A minibinder against an IPT/TIG domain-containing protein

The target, from Gemmatimonadota, has this sequence: MRRLALCAVLLAGCGGGPTPPPSTPGDLLVTYSPGNFEAGALLLTITGGKVDNVSAVGAQQVTFTGTVPGTIRVLVIGAIVSGDLIRIRVPDLSLSADYQVRIDQVADKNTFSLIDPAGYATAVHR

Our starting binder, 86 residues long, is: DEKVPELVAILDDDGNAKIEKVEIAKNGTITLKITDDDGNVFDLRVTFDDDKGTLTVTVKADAKTNVTIVVASTKSPIVRITIPAQ

Predicted starting complex, target first:
């Protein structure tokens, strides 16, 4: 009967393939290495994947905006010193190696004049 | 008179972002016109009250996406204003 053969085909066609493993959300740490002058503000760009939140590790004020990878901009304001700077909440820690953070602008701690960002660096780690 | 360094930052959801340095006299007011890389114009009025250590910011903008404006000083809490898309 054609209806019975169709049901058997549909049952054989349903399913069985491996499901992706569940994603593991979590935080990436961004470490900061200063250049020659103390910074009072940083403008950063996050690339590589989706970002659910950005928060300061220390007392600095963090504002972030953007909706797609490569458009996510982060402003960090305060006394910015060497070490752990921000946490990035990501939906899947297994993709952590895809994330990069670039320093776009550096403002001096005392004057807020823009400083050449060469010599300033960030690094992302799990 | 003595001037206080201020930072004005503008960030939108499209990934446009800009920082500008400004200076404001103690207990002074400044008016700023900032144009971003997309040609959006932001008119800001910033007042610093040295006695209270506060910034007051008003913003007029016509933006097609959500925009966040941050005004920072070395002597006051920051001001953060979100302007919703039109």
């Amino acid at each position: 009967m054609r209806r019975l053969a169709l049901c058997a085909v549909l049952l054989a066609g349903c399913g069985g393939g491996p499901t992706p493993p569940p994603s593991t959300p979590g935080d990436l740490l961004v470490t900061y290495s200063p250049g020659n002058f103390e910074a009072g503000a940083l403008l950063l760009t996050i690339t590589g994947g989706k970002v659910d939140n950005v928060s300061a590790v220390g007392a600095q004020q963090v504002t972030f905006t953007g909706t797609v990878p490569g458009t996510i901009r982060v402003l960090v304001i305060g006394a910015i010193v060497s070490g752990d700077l921000i946490r990035i909440r990501v939906p899947d820690l297994s993709l952590s190696a895809d994330y990069q953070v670039r320093i776009d602008q550096v403002a001096d701690k005392n004057t807020f004049s823009l400083i050449d960002p060469a010599g300033y660096a960030t690094a992302v780690h799990r | 008179d003595e001037k206080v360094p201020e930072l004005v930052a503008i960030l939108d959801d499209d990934g446009n972002a800009k920082i500008e340095k400004v200076e404001i006299a103690k207990n002074g007011t400044i008016t700023l016109k900032i144009t971003d890389d997309d040609g959006n114009v932001f008119d800001l009025r910033v007042t610093f009250d040295d006695d209270k250590g506060t910034l007051t910011v008003t913003v007029k903008a016509d933006a097609k996406t959500n925009v966040t404006i941050v005004v920072a000083s070395t002597k006051s809490p920051i001001v953060r204003i979100t302007i919703p898309a039109q």

The site is a patch of target strands and a neighbouring loop. The strands present hydrophobic L43, L75 and I77 among polar Q61, T63, T65, R73 and Q105, while the loop carries T111, F112 and S113. The binder faces them mainly with its strands 1, 2 and 6. Every structure and outcome that follows is computed, so we are discussing predicted binding and nothing measured at the bench.

1. We begin with L7F, on binder strand 1, where the leucine rests against target F112. This variant is predicted to bind much more weakly. The phenylalanine keeps F112 and reaches A41, L75 and I77, but binder I19 loses target L75 and binder T68 loses target T63. The ring probably wins its contacts by disturbing the fit elsewhere.

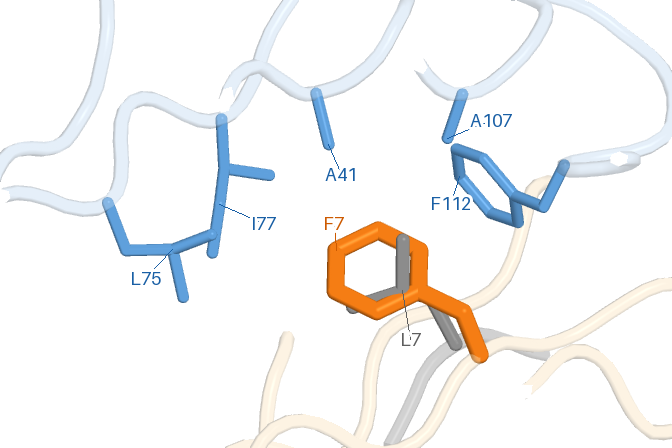
Binder change L7F near target A41, L75, I77, A107 and F112, with the old side chain gray, the new one orange and target residues blue. In every panel, a dashed line is a polar contact in that particular model; the discussion ignores those that don't recur across predictions.

2. Further along strand 1 comes D12S. The aspartate only grazes target T65 and G66. The change is expected to hurt badly, and the serine variant cannot be placed on the target with confidence. Such light contacts do not explain so large an effect.

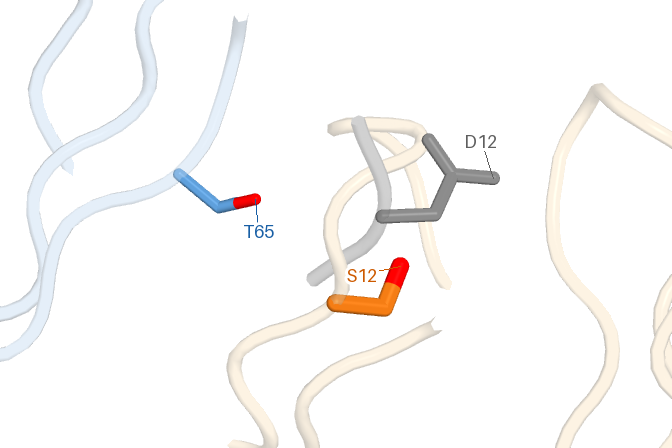
D12S laid onto the starting design's pose, beside target T65.

3. On binder strand 6, S73I replaces a serine that just brushes target F112. It is predicted to destabilize the complex severely, leaving no reliable binding arrangement to inspect. A bulky, branched side chain may not fit here, even with an aromatic partner nearby.

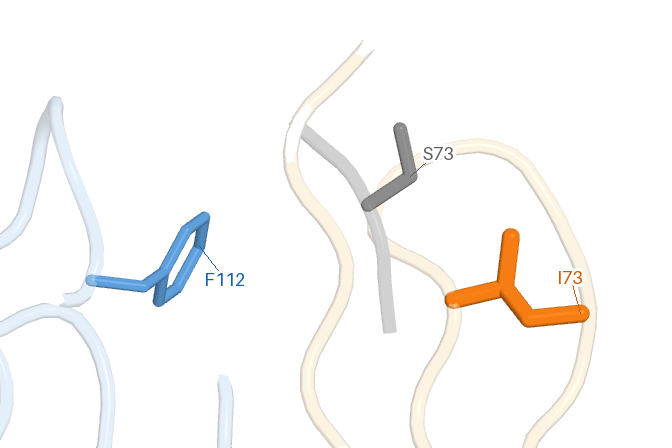
S73I and target F112.

4. D14V alters a binder loop residue that has no consistent contact with the target. The prediction is much weaker binding, with the binder's placement uncertain. Aspartate often suits tight turns and valine seldom does, so the cause may lie in the binder's own shape.

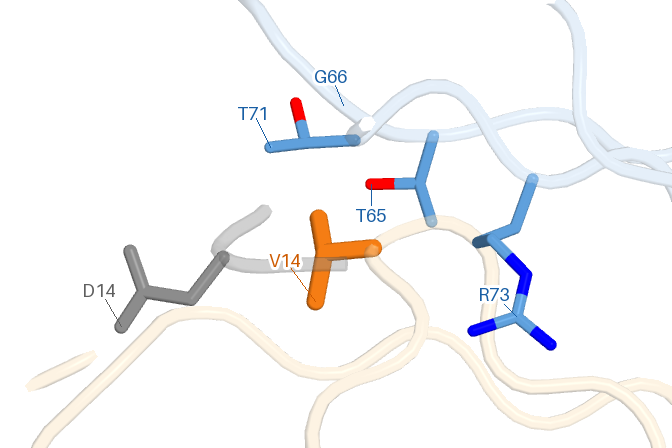
D14V laid onto the starting design's pose, with target T65, G66, T71 and R73.

5. Now take A17N on strand 2, where the alanine's methyl group lies against target L43 and R73. This change is expected to hurt a great deal, and no dependable pose emerges. A short polar amide is plausibly a poor partner for leucine and the hydrocarbon stem of arginine.

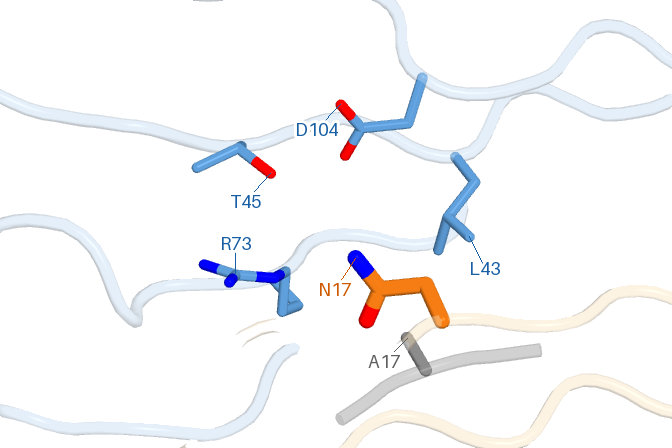
A17N among target L43, T45, R73 and D104.

6. G15E adds a side chain where the binder's backbone hydrogen-bonds to target R73. The complex is predicted to be strongly destabilized. We might imagine glutamate pairing with the arginine, but there is no trustworthy pose to support that. Glycine may allow a backbone shape or close approach that glutamate cannot.

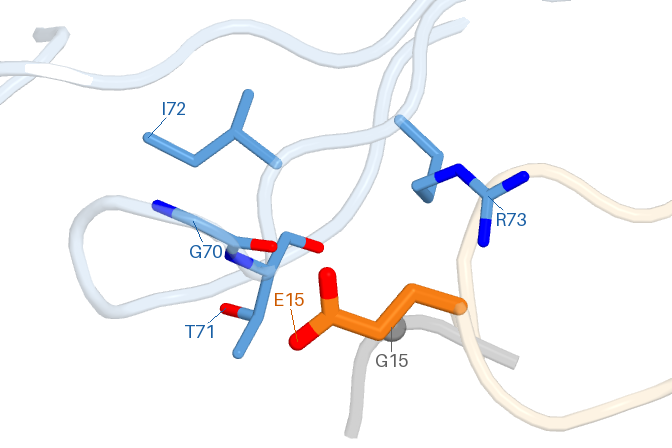
G15E laid onto the starting design's pose, with target G70, T71, I72 and R73.

7. Still working from the starting design, we try I19L on strand 2. The isoleucine touches target L43, L75 and Q105, and its backbone hydrogen-bonds to Q105. The variant is predicted to bind more tightly and becomes the best design so far. Leucine keeps L43 and Q105 but gives up L75 and the hydrogen bond, while binder D13 gains a hydrogen bond to the backbone of target G66. Moving the side chain's branch outward may let the binder settle more comfortably.

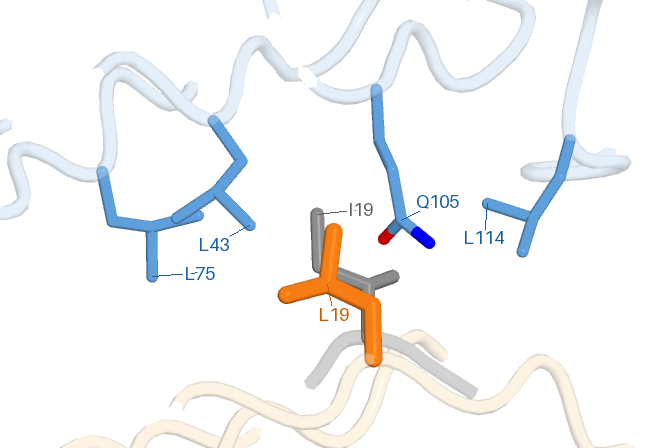
I19L with target L43, L75, Q105 and L114.

8. With L19 carried forward, we turn to K21Q. This strand 2 lysine leans on target F112 and hydrogen-bonds to S113. Predicted binding is essentially unchanged, so we keep the lysine. Glutamine still touches F112 and bonds to the backbone of T111 instead, suggesting that the positive charge is dispensable.

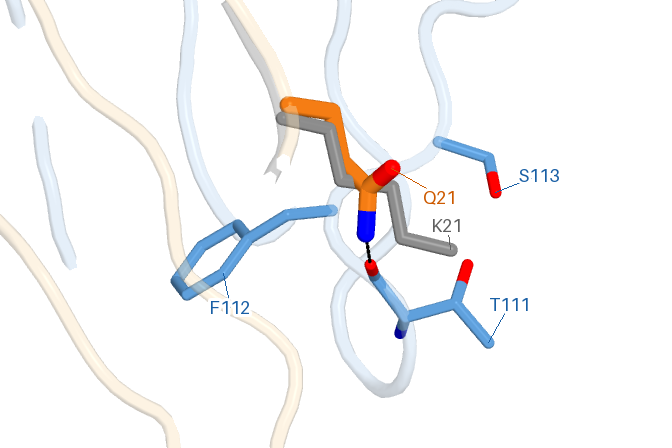
K21Q beside target T111, F112 and S113.

9. A9L enlarges a strand 1 alanine that sits against target L75. Far weaker binding is predicted, and the binder no longer has a well-defined position. Although leucine is a natural chemical match for leucine, the gap here probably has room for little more than a methyl group.

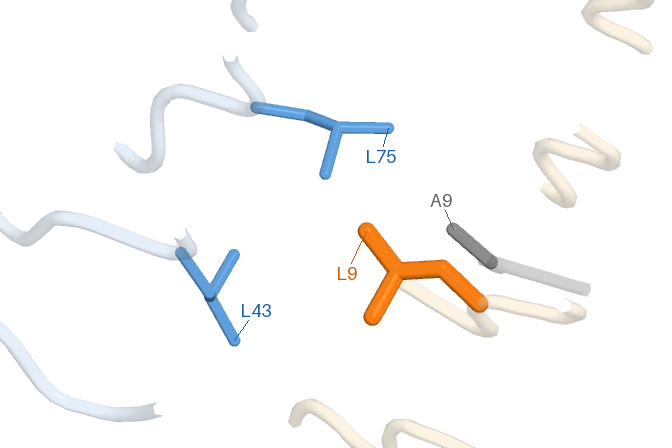
A9L with target L43 and L75.

10. We return to the alanine that contacts target L43 and R73, this time with A17G. The change is expected to hurt considerably. Glycine only skims L43, R73 and Q105, although binder L19 gains a backbone hydrogen bond to Q105. Removing the methyl likely costs nonpolar contact, and it may also loosen the strand.

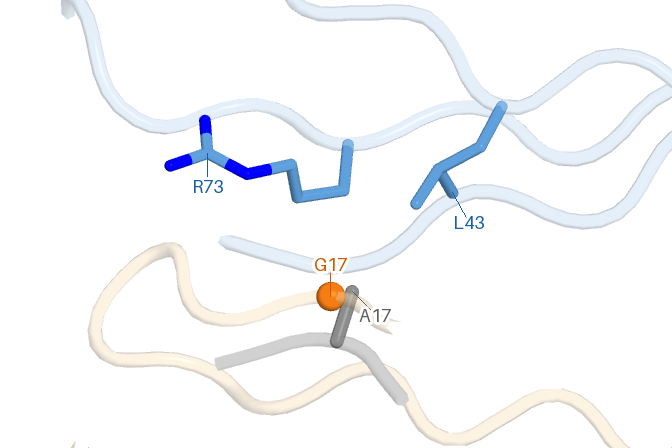
A17G with target L43 and R73.

11. Next is L7P. In the best design so far, this leucine touches target A107 and F112. Proline is predicted to destabilize the complex greatly. It retains only F112, and the binder shifts: its L19 gains A41 and a backbone bond to Q105, but its D13, T68 and V70 lose target G66, T63 and L75, respectively. Proline lacks a backbone NH and probably distorts the strand. Like phenylalanine, it seems unable to reproduce leucine's fit.

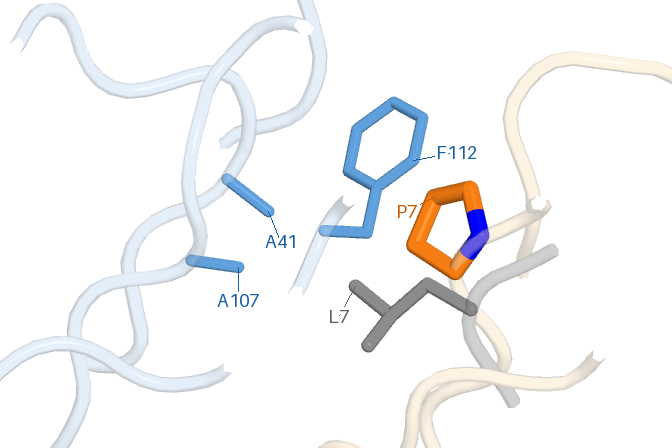
L7P near target A41, A107 and F112.

12. Next door, E6G removes a glutamate that has only glancing contact with target F112. This is expected to help, and the variant, carrying both I19L and E6G, becomes the best design so far. Glycine makes just as little contact, but binder K21 gains a hydrogen bond to the backbone of target T111, and binder I78 now meets target I77. The benefit looks indirect, perhaps because a more flexible strand lets other residues adjust.

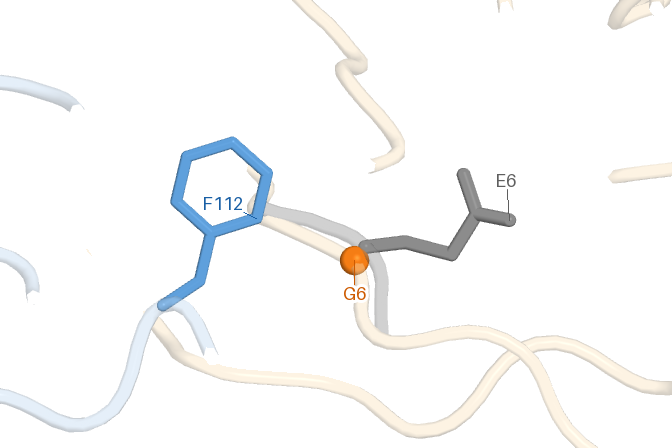
E6G and target F112.

13. On this new background we test D12Q, where the aspartate now makes a backbone hydrogen bond to target T65. The change is expected to make little difference and is not kept. Glutamine only brushes T65, and binder L11 loses target R73 and L75. So aspartate is not essential here. Serine was tried on a different background, and the contacts do not tell us why it fared so much worse.

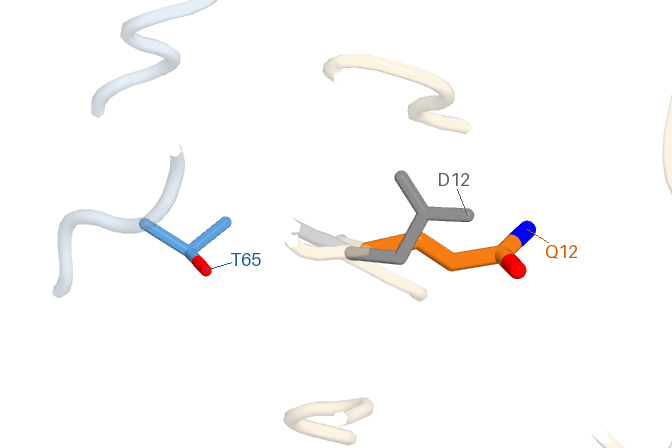
D12Q beside target T65.

14. T68H replaces a strand 6 threonine that lies against target T63. The predicted stability of the complex stays about level, and threonine remains. Histidine spans T63 and T65, and binder R80 gains hydrogen bonds to target Q61 and the backbone of V62, while binder I78 loses target I77. There seems to be room for a polar ring, with no net benefit.

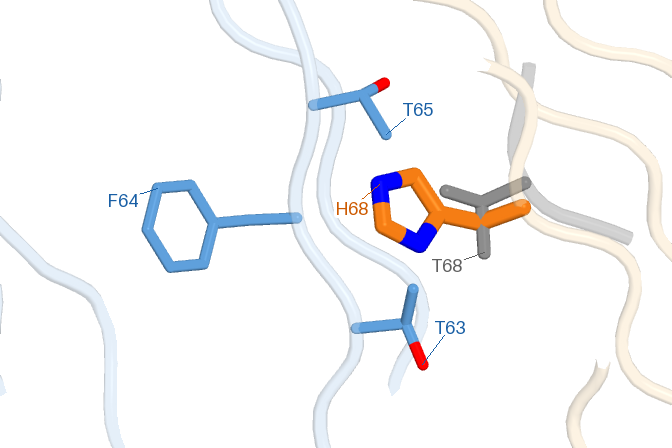
T68H with target T63, F64 and T65.

15. K21S shortens the lysine, which by now touches target F112 and S113 and bonds to the backbone of T111. This variant is predicted to bind about as tightly, and we leave it aside. Serine loses those contacts but hydrogen-bonds to the backbone of F112. Together with glutamine, it suggests that polar side chains of quite different lengths can find a partner along this loop.

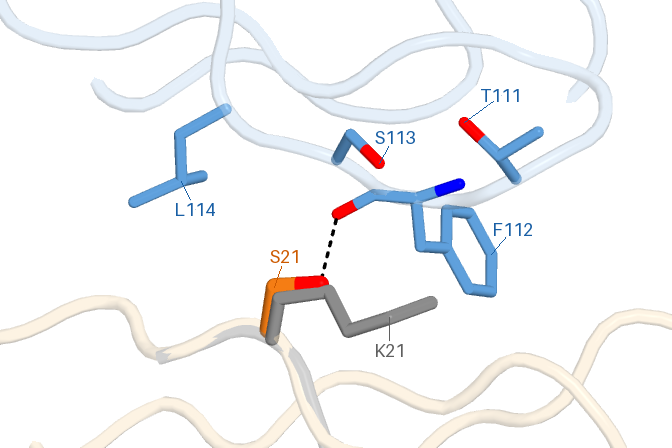
K21S beside target T111, F112, S113 and L114.

16. Back on strand 1, L11V trims a leucine that bridges target T65, R73 and L75. The variant is predicted to bind more weakly. Valine holds on to T65 alone, and binder V70 trades target T63 for I77. The shorter side chain is still hydrophobic but apparently lacks the reach to cover this patch.

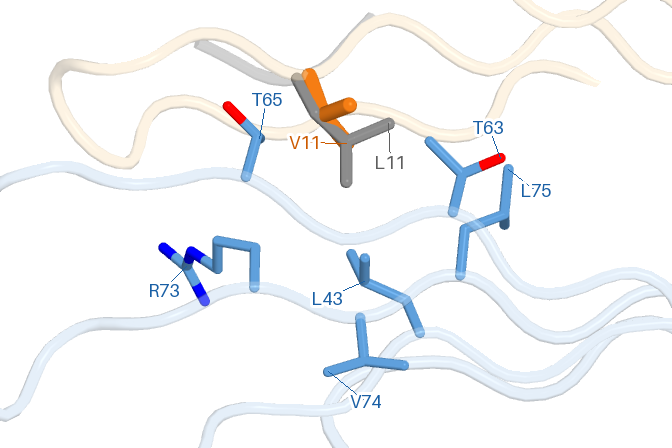
L11V among target L43, T63, T65, R73, V74 and L75.

17. A17Y puts a large aromatic side chain in place of the alanine against target L43 and R73. It is expected neither to help nor to hurt appreciably, so alanine stays. Tyrosine keeps both partners. Binder R80 gains packing with target T63 and a bond to the V62 backbone, while binder L7, A9 and L11 lose target A107, L75 and R73, respectively. Size is evidently not the obstacle here: alanine and tyrosine likely offer a nonpolar surface that asparagine and glycine do not.

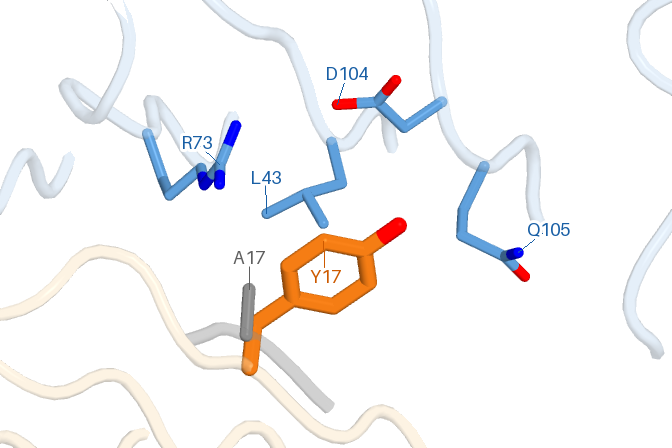
A17Y with target L43, R73, D104 and Q105.

18. V70F enlarges a strand 6 valine that contacts target T63 and L75. The change is predicted to destabilize the complex. Phenylalanine keeps both and adds Q61 and I77, and binder T74 reaches target N110. However, binder A72 loses I77, and binder D13 loses its bond to G66. The ring probably crowds its neighbour and nudges the binder out of its preferred fit.

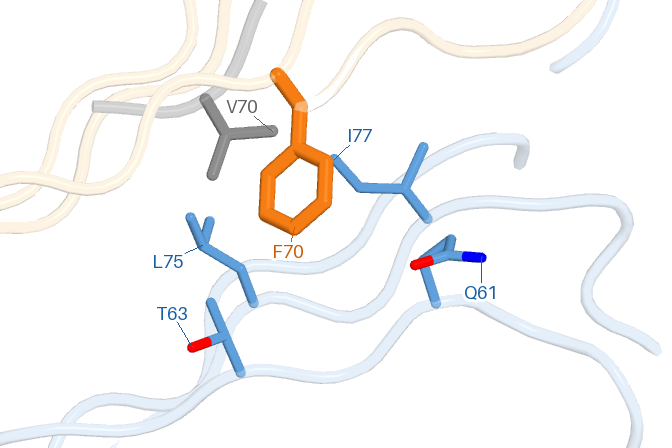
V70F with target Q61, T63, L75 and I77.

The best design overall carries I19L and E6G. It is predicted to bind much more tightly than the starting design, and its modelled interface is a confident one.

Its sequence is: DEKVPGLVAILDDDGNAKLEKVEIAKNGTITLKITDDDGNVFDLRVTFDDDKGTLTVTVKADAKTNVTIVVASTKSPIVRITIPAQ

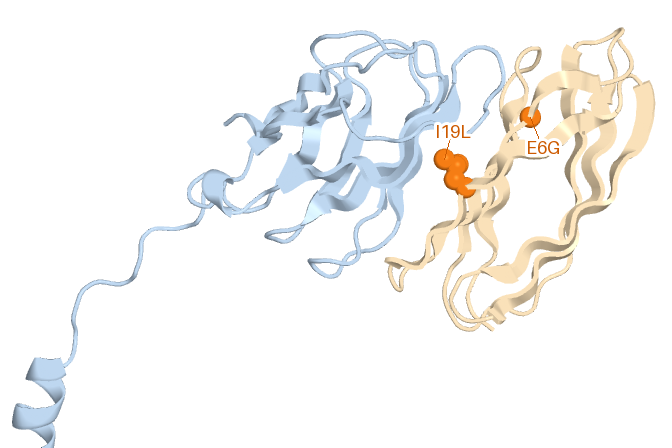
The whole final complex, with the target pale blue, the binder pale orange and the changed positions, 6 and 19, as orange spheres.

So what does this target want? The predictions favor a closely fitted nonpolar face. On the binder, that means leucine at 7 against target A107 and F112, and a leucine at 11 long enough to span T65, R73 and L75. Small A9 and compact V70 cover target L75. Position 17 appears to need nonpolar surface against target L43 and R73, from either alanine or tyrosine. At 19, leucine is preferred to isoleucine, and in the final model it lies against target Q105 and L114.

Around that face, the favored design has hydrogen bonds from binder D12, D13, G15 and R80 to target T65, G66, R73 and T63, respectively. Binder P5, A72, T74 and I78 add packing, though they and R80 and D13 were never varied. Position 21 accepts lysine, glutamine or serine, 68 accepts threonine or histidine, and 12 accepts glutamine in the final background. Glycine is preferred to glutamate at 6.

The predictions argue against extra bulk at binder positions 7, 9, 70 and 73, proline at 7, a shorter side chain at 11, and asparagine or glycine at 17. They also favor leaving D14 and G15 alone and avoiding serine at 12. Throughout, judge a change by the whole interface, because a side chain can gain contacts of its own while predicted binding falls.